Client: What is the target, and where does the antibody sit on it?

Consultant: It is a BTB domain-containing protein from a bilaterian animal, and the sequence may cover just one domain. The site spans several helices and their adjoining loops, with a mixture of aromatic, aliphatic and charged side chains.

Client: The target sequence is: MNLMDSENRVVLNVGGIRHETYKATLKKIPATRLSRLTEALANYDPILNEYFFDRHPGVFAQVLNYYRTGKLHYPTDVCGPLFEEELEFWGLDSNQVEPCCWMTYTQVSVTTYK

The starting antibody Fv, with its heavy and light chains, is: VH: QVQLQESGPGLVAPSQSLSITCTVSGFSIAGHGMNWVRQPPGKGLEWLGMIDAFDRTYYNSALKSRLSISKDNSKSQVFLKMNSLHTDDTARYYCARLGIHKKQYWGQGTTVTVSS VL: DIVLTQSPASLSASVGETVTITCRASGNVGRILAWYQQKQGKSPQLLVYYASNLKDGVPSRFSGSGSGTQYSLKINSLQPDDFGSYYCQHFFYKSTFGGGTKLEIK

Modelled complex:
Amino acid sequence: MNLMDSENRVVLNVGGIRHETYKATLKKIPATRLSRLTEALANYDPILNEYFFDRHPGVFAQVLNYYRTGKLHYPTDVCGPLFEEELEFWGLDSNQVEPCCWMTYTQVSVTTYK
Amino acid sequence: QVQLQESGPGLVAPSQSLSITCTVSGFSIAGHGMNWVRQPPGKGLEWLGMIDAFDRTYYNSALKSRLSISKDNSKSQVFLKMNSLHTDDTARYYCARLGIHKKQYWGQGTTVTVSS
Amino acid sequence: DIVLTQSPASLSASVGETVTITCRASGNVGRILAWYQQKQGKSPQLLVYYASNLKDGVPSRFSGSGSGTQYSLKINSLQPDDFGSYYCQHFFYKSTFGGGTKLEIK
Repeated sequence: MNLMDSENRVVLNVGGIRHETYKATLKKIPATRLSRLTEALANYDPILNEYFFDRHPGVFAQVLNYYRTGKLHYPTDVCGPLFEEELEFWGLDSNQVEPCCWMTYTQVSVTTYK
Repeated sequence: QVQLQESGPGLVAPSQSLSITCTVSGFSIAGHGMNWVRQPPGKGLEWLGMIDAFDRTYYNSALKSRLSISKDNSKSQVFLKMNSLHTDDTARYYCARLGIHKKQYWGQGTTVTVSS
Repeated sequence: DIVLTQSPASLSASVGETVTITCRASGNVGRILAWYQQKQGKSPQLLVYYASNLKDGVPSRFSGSGSGTQYSLKINSLQPDDFGSYYCQHFFYKSTFGGGTKLEIK
């Protein structure tokens, strides 16, 4: 990594867990909350140079990997309704969950009541 | 409230190109897969293609050479283009948000007639 | 590409009867199979997703079942509102629809 690459990176603190990625990664899905980050936002901390979101970090790890890989996976430690609520916050569609997760996700969505 | 509204030419001559626009409200199309489906008069549903959140396109293999799907996230619009029309392309054309889950939405569809 | 074969292509039945529509896939679709109802002149409406999950608001007289390559939609105690066309659908990046089943009043 050269010195110019640090200007292309962004830090996201989601629920107290820090994630670092390239700004270009977040632009892969335009017109979403993550693609529209600016330092003018109230959740930008200019001292830490990071964005804070009071959201579920486990779901966010899958959201960020979706931007990275184009593949959306369901984290098994959350119920289906919670996963859907978090995806809606990020502007994403649970209908795009990878086939490897479909059995688990649909069982949690149907059989778990909270 | 979710709405999908197709707008197309109505009547098109054979050998010409078809262009249809789907205008979406009630959700951001940026993070969703958007599909095109057609239905010839008196016949069944035929999936044409989809554009996903990463602008990757997937097409019905039988029609792939004639189809192009694109979108404009800022205008909330999805576009279908089909080249080299013939009369068998006469159908009602739908845009839809489809998937494995219950949150699916369809437009009303727009009728396109391919005739001289 | 997966091919879905619905049977029967058309069906006549009376109010109060029970009918079953089948959908056979050319390969294992892993329960990624939906059922739609379409009234004449209207857009398709989702009834069942993931083979057996009823969409909210769909009457319980509808039920989906199946696995692998064989799936069915059962409608108990047909009502006048149930007549129309039914389609199965598989989604795996690409989509495919079955040929449809037209359910008519006898």

How should I read your answers?

Consultant: Every structure and effect here is a computational prediction, judged at the interface, and none is measured. Numbering runs sequentially along each chain, with no antibody scheme. Binder residues are marked heavy or light, and the rest belong to the target. Each candidate is compared with the parent, the best design so far.

Client: What does heavy Phe54Leu do?

Consultant: Predicted affinity decreases. In the parent, this CDR-H2 phenylalanine nestles among the target's Lys28, Ile29, Tyr66, Tyr67 and Gly70. With leucine the complex cannot be modelled reliably, so the new contacts are unknown. Leucine is hydrophobic too, but probably lacks the breadth to cover a patch lined with tyrosines. Phenylalanine stays.

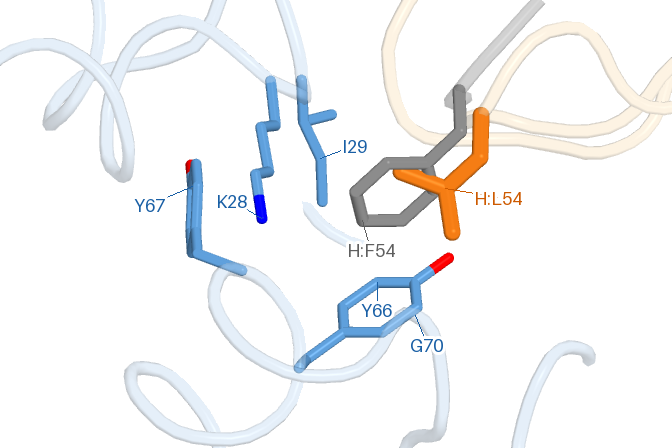
Heavy Phe54Leu is shown with the old side chain in gray, the new one in orange, and target Lys28, Ile29, Tyr66, Tyr67 and Gly70 in blue. Only one of the repeated predictions is pictured each time, with dashes for its possible hydrogen bonds; the discussion ignores those that don't recur across predictions.

Client: What about heavy Gly31Met?

Consultant: That candidate is expected to be a much weaker binder. The CDR-H1 glycine just grazes the target's Ile29, Gly91, Leu92 and Asp93, and methionine leaves no trustworthy binding geometry. Sparse contact need not mean spare room: the loop may lie too close to the target for a long side chain.

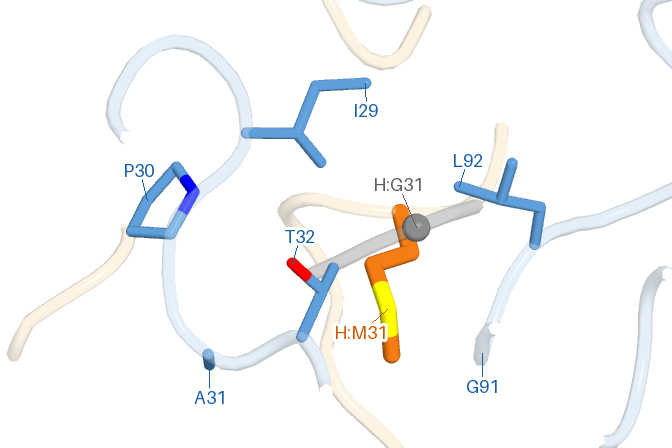
Heavy Gly31Met is shown with target Ile29, Pro30, Ala31, Thr32, Gly91 and Leu92.

Client: How does heavy Arg56Asn fare?

Consultant: It is a predicted loss. This CDR-H2 arginine donates a hydrogen bond to the backbone of target Gly70, at the patch that holds heavy Phe54. Asparagine can also donate hydrogen bonds, but may be too short to make this one. The candidate's placement is too uncertain to check that.

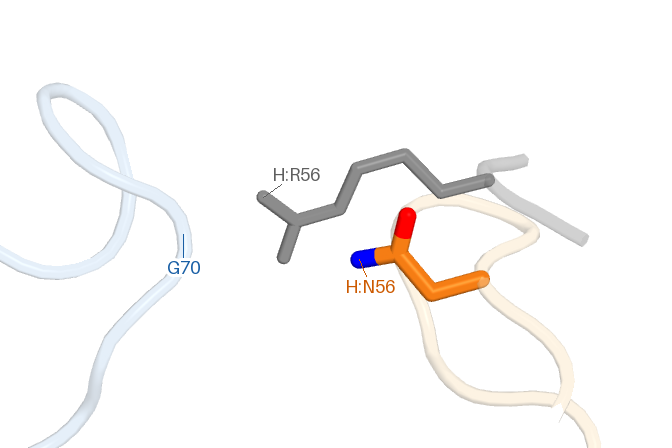
Heavy Arg56Asn is shown with target Gly70.

Client: And heavy Gly31Tyr?

Consultant: It is computed to be strongly unfavorable. Glycine's faint contacts with target Ile29 and Gly91 through Asp93 give way to an unresolved binding mode. Like methionine, tyrosine projects far from the backbone, which again suggests crowding.

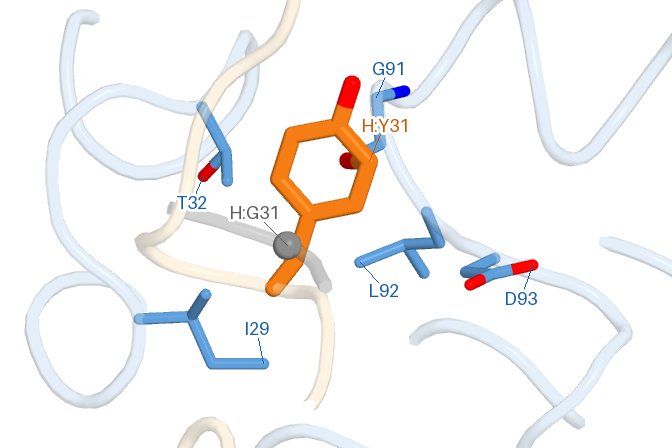
Heavy Gly31Tyr is shown with target Ile29, Thr32, Gly91, Leu92 and Asp93.

Client: What happens with heavy Gly33Tyr?

Consultant: The replacement is predicted to be harmful. This glycine, also in CDR-H1, lightly brushes the target's Asp93 and Gln96. There is no dependable model of the bound tyrosine, but a large ring plausibly stops the loop from settling against them.

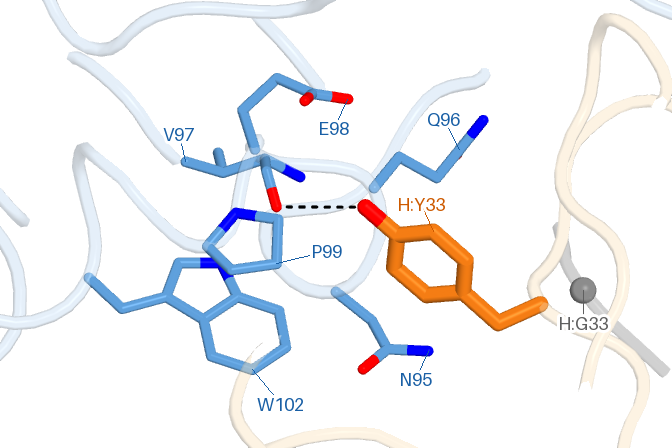
Heavy Gly33Tyr is shown with target Asn95, Gln96, Val97, Glu98, Pro99 and Trp102.

Client: And heavy Gly33Pro at the same position?

Consultant: It is predicted to be harmless, with no clear gain. Proline rests against target Asp93 and Gln96 more fully than glycine does. Elsewhere, light Tyr49 picks up target Val110, and light Tyr50 picks up target Met103. A compact ring seems to fit where tyrosine does not, though the contacts don't explain why the extra packing brings no benefit. The parent keeps glycine.

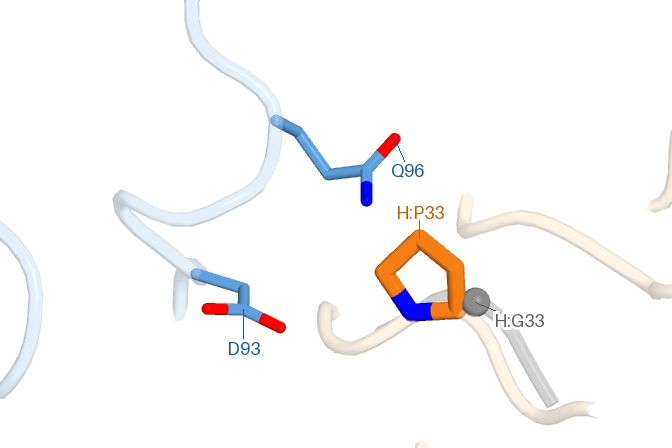
Heavy Gly33Pro is shown with target Asp93 and Gln96.

Client: What is the outlook for heavy Arg56Ser?

Consultant: Predicted affinity decreases sharply. The arginine that bonds to the backbone of target Gly70 is gone, and the model settles on no credible arrangement. Serine is shorter still than asparagine and fares worse, consistent with a need for reach, although the lost positive charge could matter in both cases.

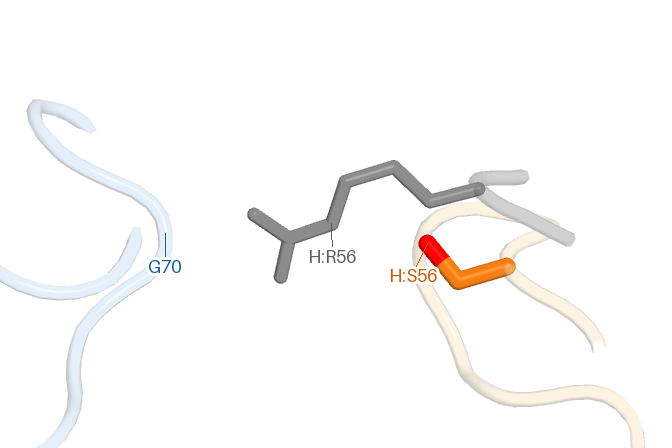
Heavy Arg56Ser is shown with target Gly70.

Client: What does heavy Ile100Phe change?

Consultant: Predicted affinity stays about the same. In CDR-H3, the isoleucine leans on target Trp102 while its backbone hydrogen-bonds to target Asn95. Phenylalanine lies against target Tyr105 and Thr106 instead, and the backbone of heavy Leu98 gains a bond to Asn95. It looks like an even trade, and isoleucine is retained.

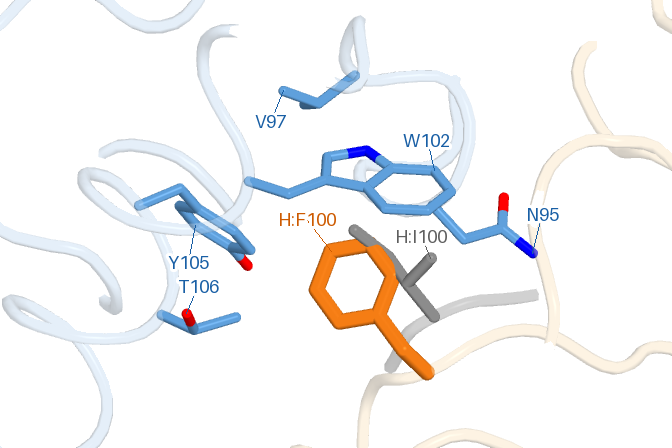
Heavy Ile100Phe is shown with target Asn95, Val97, Trp102, Tyr105 and Thr106.

Client: And heavy Ile100Asp?

Consultant: This candidate is expected to be a weaker binder. Its position on the target is uncertain, so I can only reason from the parent. Aspartate offers little to replace isoleucine's hydrophobic contact with target Trp102, and it brings negative charge near an acidic stretch. With phenylalanine tolerated, the position appears to prefer a nonpolar side chain without demanding one exact shape.

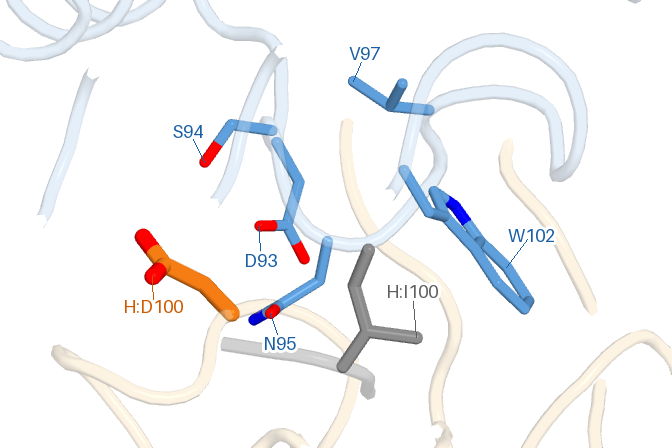
Heavy Ile100Asp, laid onto the parent's pose, is shown with target Asp93, Ser94, Asn95, Val97 and Trp102.

Client: How about heavy Phe54Ile?

Consultant: It is computed to be unfavorable. The ring's contacts with target Lys28, Ile29, Tyr66, Tyr67 and Gly70 have no reliably modelled successor. Both leucine and isoleucine fall short, so hydrophobicity alone seems insufficient, and the size or flat aromatic face of phenylalanine probably matters.

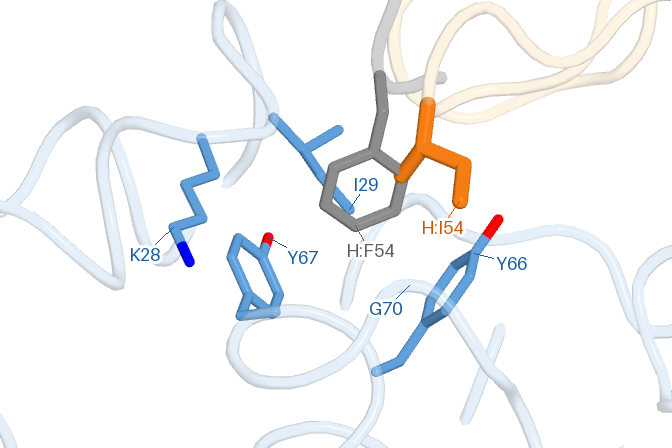
Heavy Phe54Ile is shown with target Lys28, Ile29, Tyr66, Tyr67 and Gly70.

Client: What does light Phe92Met do?

Consultant: Predicted affinity increases. This CDR-L3 residue sits against target Pro99 and Trp102 both before and after, so a change of partners does not explain the result. Flexible methionine may simply mold to those rings better than a rigid phenyl group. This candidate becomes the parent.

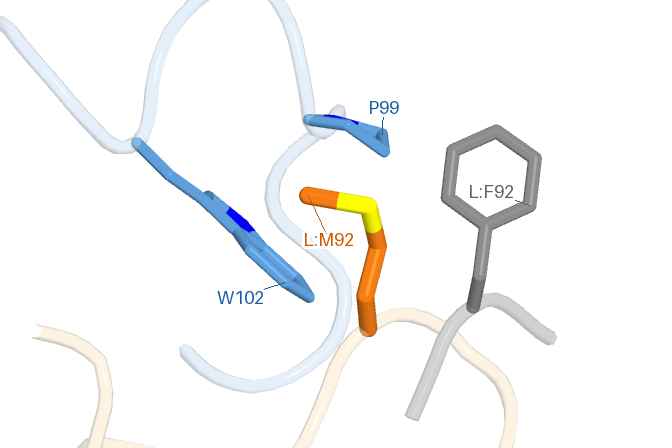
Light Phe92Met is shown with target Pro99 and Trp102.

Client: And light Tyr93Arg, next door?

Consultant: That is a predicted gain. Tyrosine hydrogen-bonds to target Glu98 and touches Pro99, whereas arginine forms a salt bridge with Glu98. The backbone of heavy His101 loses its hydrogen bond to target Asn95, but pairing opposite charges apparently outweighs that. The replacement is carried forward alongside light Met92.

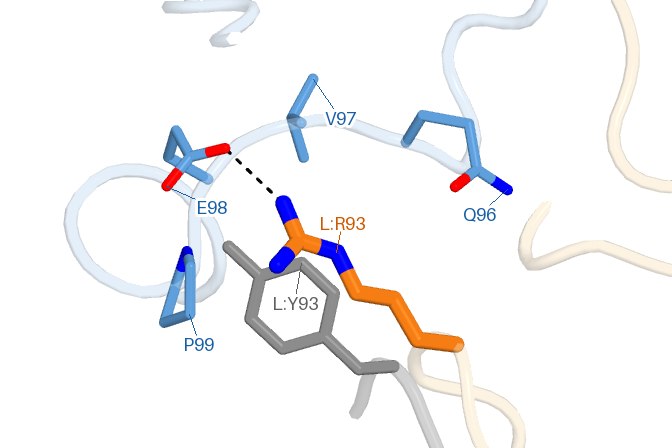
Light Tyr93Arg is shown with target Gln96, Val97, Glu98 and Pro99.

Client: What comes of light Ile32Gly?

Consultant: The candidate is expected to be a stronger binder. The CDR-L1 isoleucine presses against target Trp102 and Thr106, while glycine only skims Thr106. Meanwhile, heavy Arg97 gains a salt bridge with target Glu88. The local contacts cannot account for an improvement, but removing bulk may let the whole Fv settle differently. Glycine joins the parent.

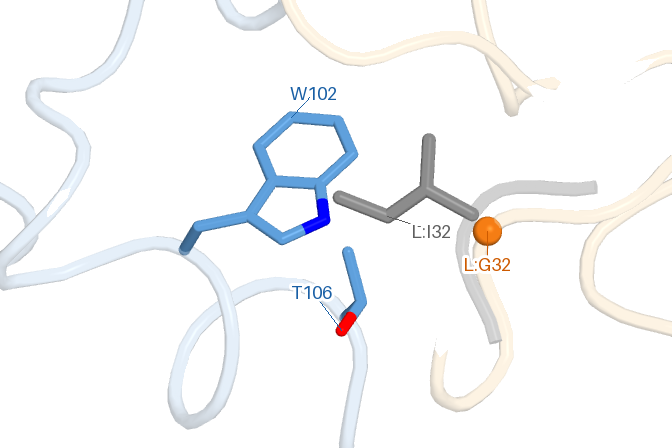
Light Ile32Gly is shown with target Trp102 and Thr106.

Client: What about heavy Gly99Asp?

Consultant: It brings a large predicted loss. The CDR-H3 glycine makes only slight contact with target Asn95, and aspartate places a negative charge close to target Asp93. Heavy Arg97 loses its salt bridge with target Glu88, heavy Ile100 its backbone bond to Asn95, and heavy His32 its contact with target Leu92. Repulsion, perhaps together with the loss of glycine's flexibility, seems to unsettle the neighborhood. The parent is unchanged.

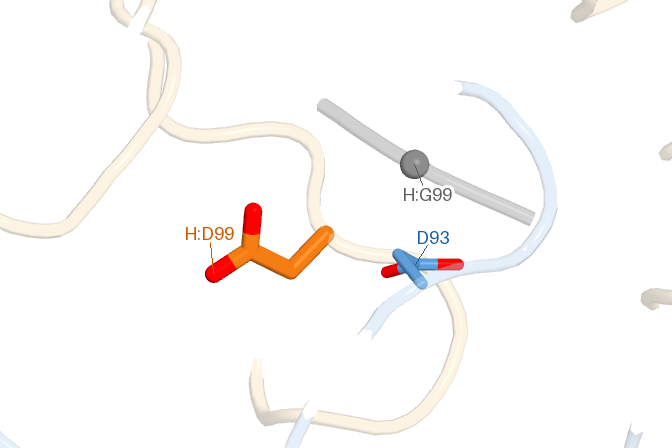
Heavy Gly99Asp is shown with target Asp93, the old binder laid onto the new pose.

Client: How does heavy Gly31Pro turn out?

Consultant: It is predicted to be helpful. In the current parent, the glycine forms a hydrogen bond from backbone to backbone with target Asp93. Proline gives that up and lightly touches target Ile29, Thr32, Gly91, Leu92, Asp93 and Gln96. Heavy His32 gains a hydrogen bond to Asp93 but loses contact with Leu92. The bonds from heavy Ser28 to the target Ala31 backbone and from the heavy Gly33 backbone to Asp93 also disappear.

With so much lost, the contacts alone don't explain the gain. Proline may stiffen the loop in a useful shape while staying compact enough to avoid the crowding suspected for methionine and tyrosine, though those were tried on an earlier parent. It is kept.

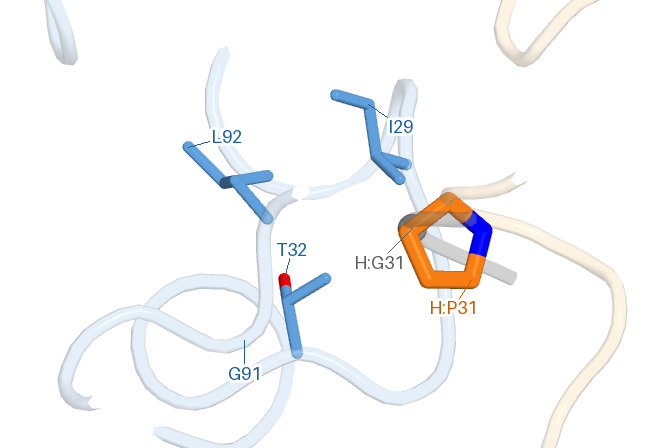
Heavy Gly31Pro is shown with target Ile29, Thr32, Gly91 and Leu92.

Client: Which design is best overall?

Consultant: The one combining heavy Gly31Pro with light Ile32Gly + Phe92Met + Tyr93Arg. It is expected to be a much stronger binder than the starting antibody, and its interface is modelled with confidence.

Its sequence is: VH: QVQLQESGPGLVAPSQSLSITCTVSGFSIAPHGMNWVRQPPGKGLEWLGMIDAFDRTYYNSALKSRLSISKDNSKSQVFLKMNSLHTDDTARYYCARLGIHKKQYWGQGTTVTVSS VL: DIVLTQSPASLSASVGETVTITCRASGNVGRGLAWYQQKQGKSPQLLVYYASNLKDGVPSRFSGSGSGTQYSLKINSLQPDDFGSYYCQHFMRKSTFGGGTKLEIK

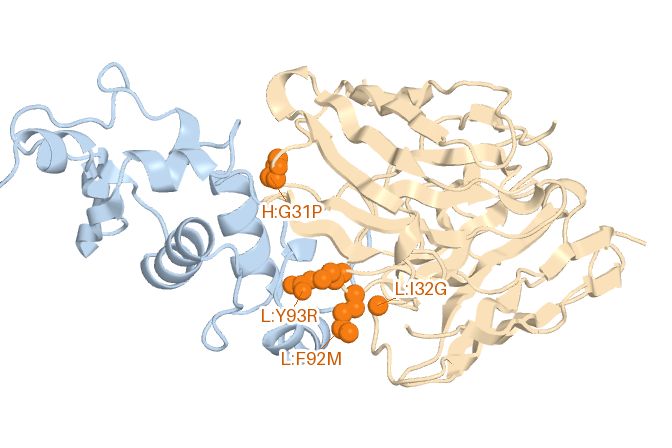
The whole final complex is shown with the target in pale blue, the binder in pale orange, and the side chains that differ from the start as orange spheres.

Client: So what does this target want from a binder?

Consultant: At the patch around target Ile29, Tyr66 and Tyr67, the predictions favor an aromatic ring at heavy 54, with a long donor, heavy Arg56, reaching the Gly70 backbone. Around target Trp102 they favor nonpolar side chains: isoleucine or phenylalanine at heavy 100 and methionine at light 92, with light Phe91 also in contact and glycine leaving room at light 32.

The target's acidic residues are best met by positive charge or hydrogen-bonding groups. Light Arg93 pairs with Glu98, heavy His32 with Asp93, and heavy His101 with Glu84, although the histidines were never varied. Where CDR-H1 approaches the target, compact residues do best: proline at heavy 31, and glycine or proline at heavy 33.

The predictions argue against long or bulky side chains at those CDR-H1 positions, aspartate at heavy 99 or 100, leucine or isoleucine at heavy 54, and short polar side chains at heavy 56.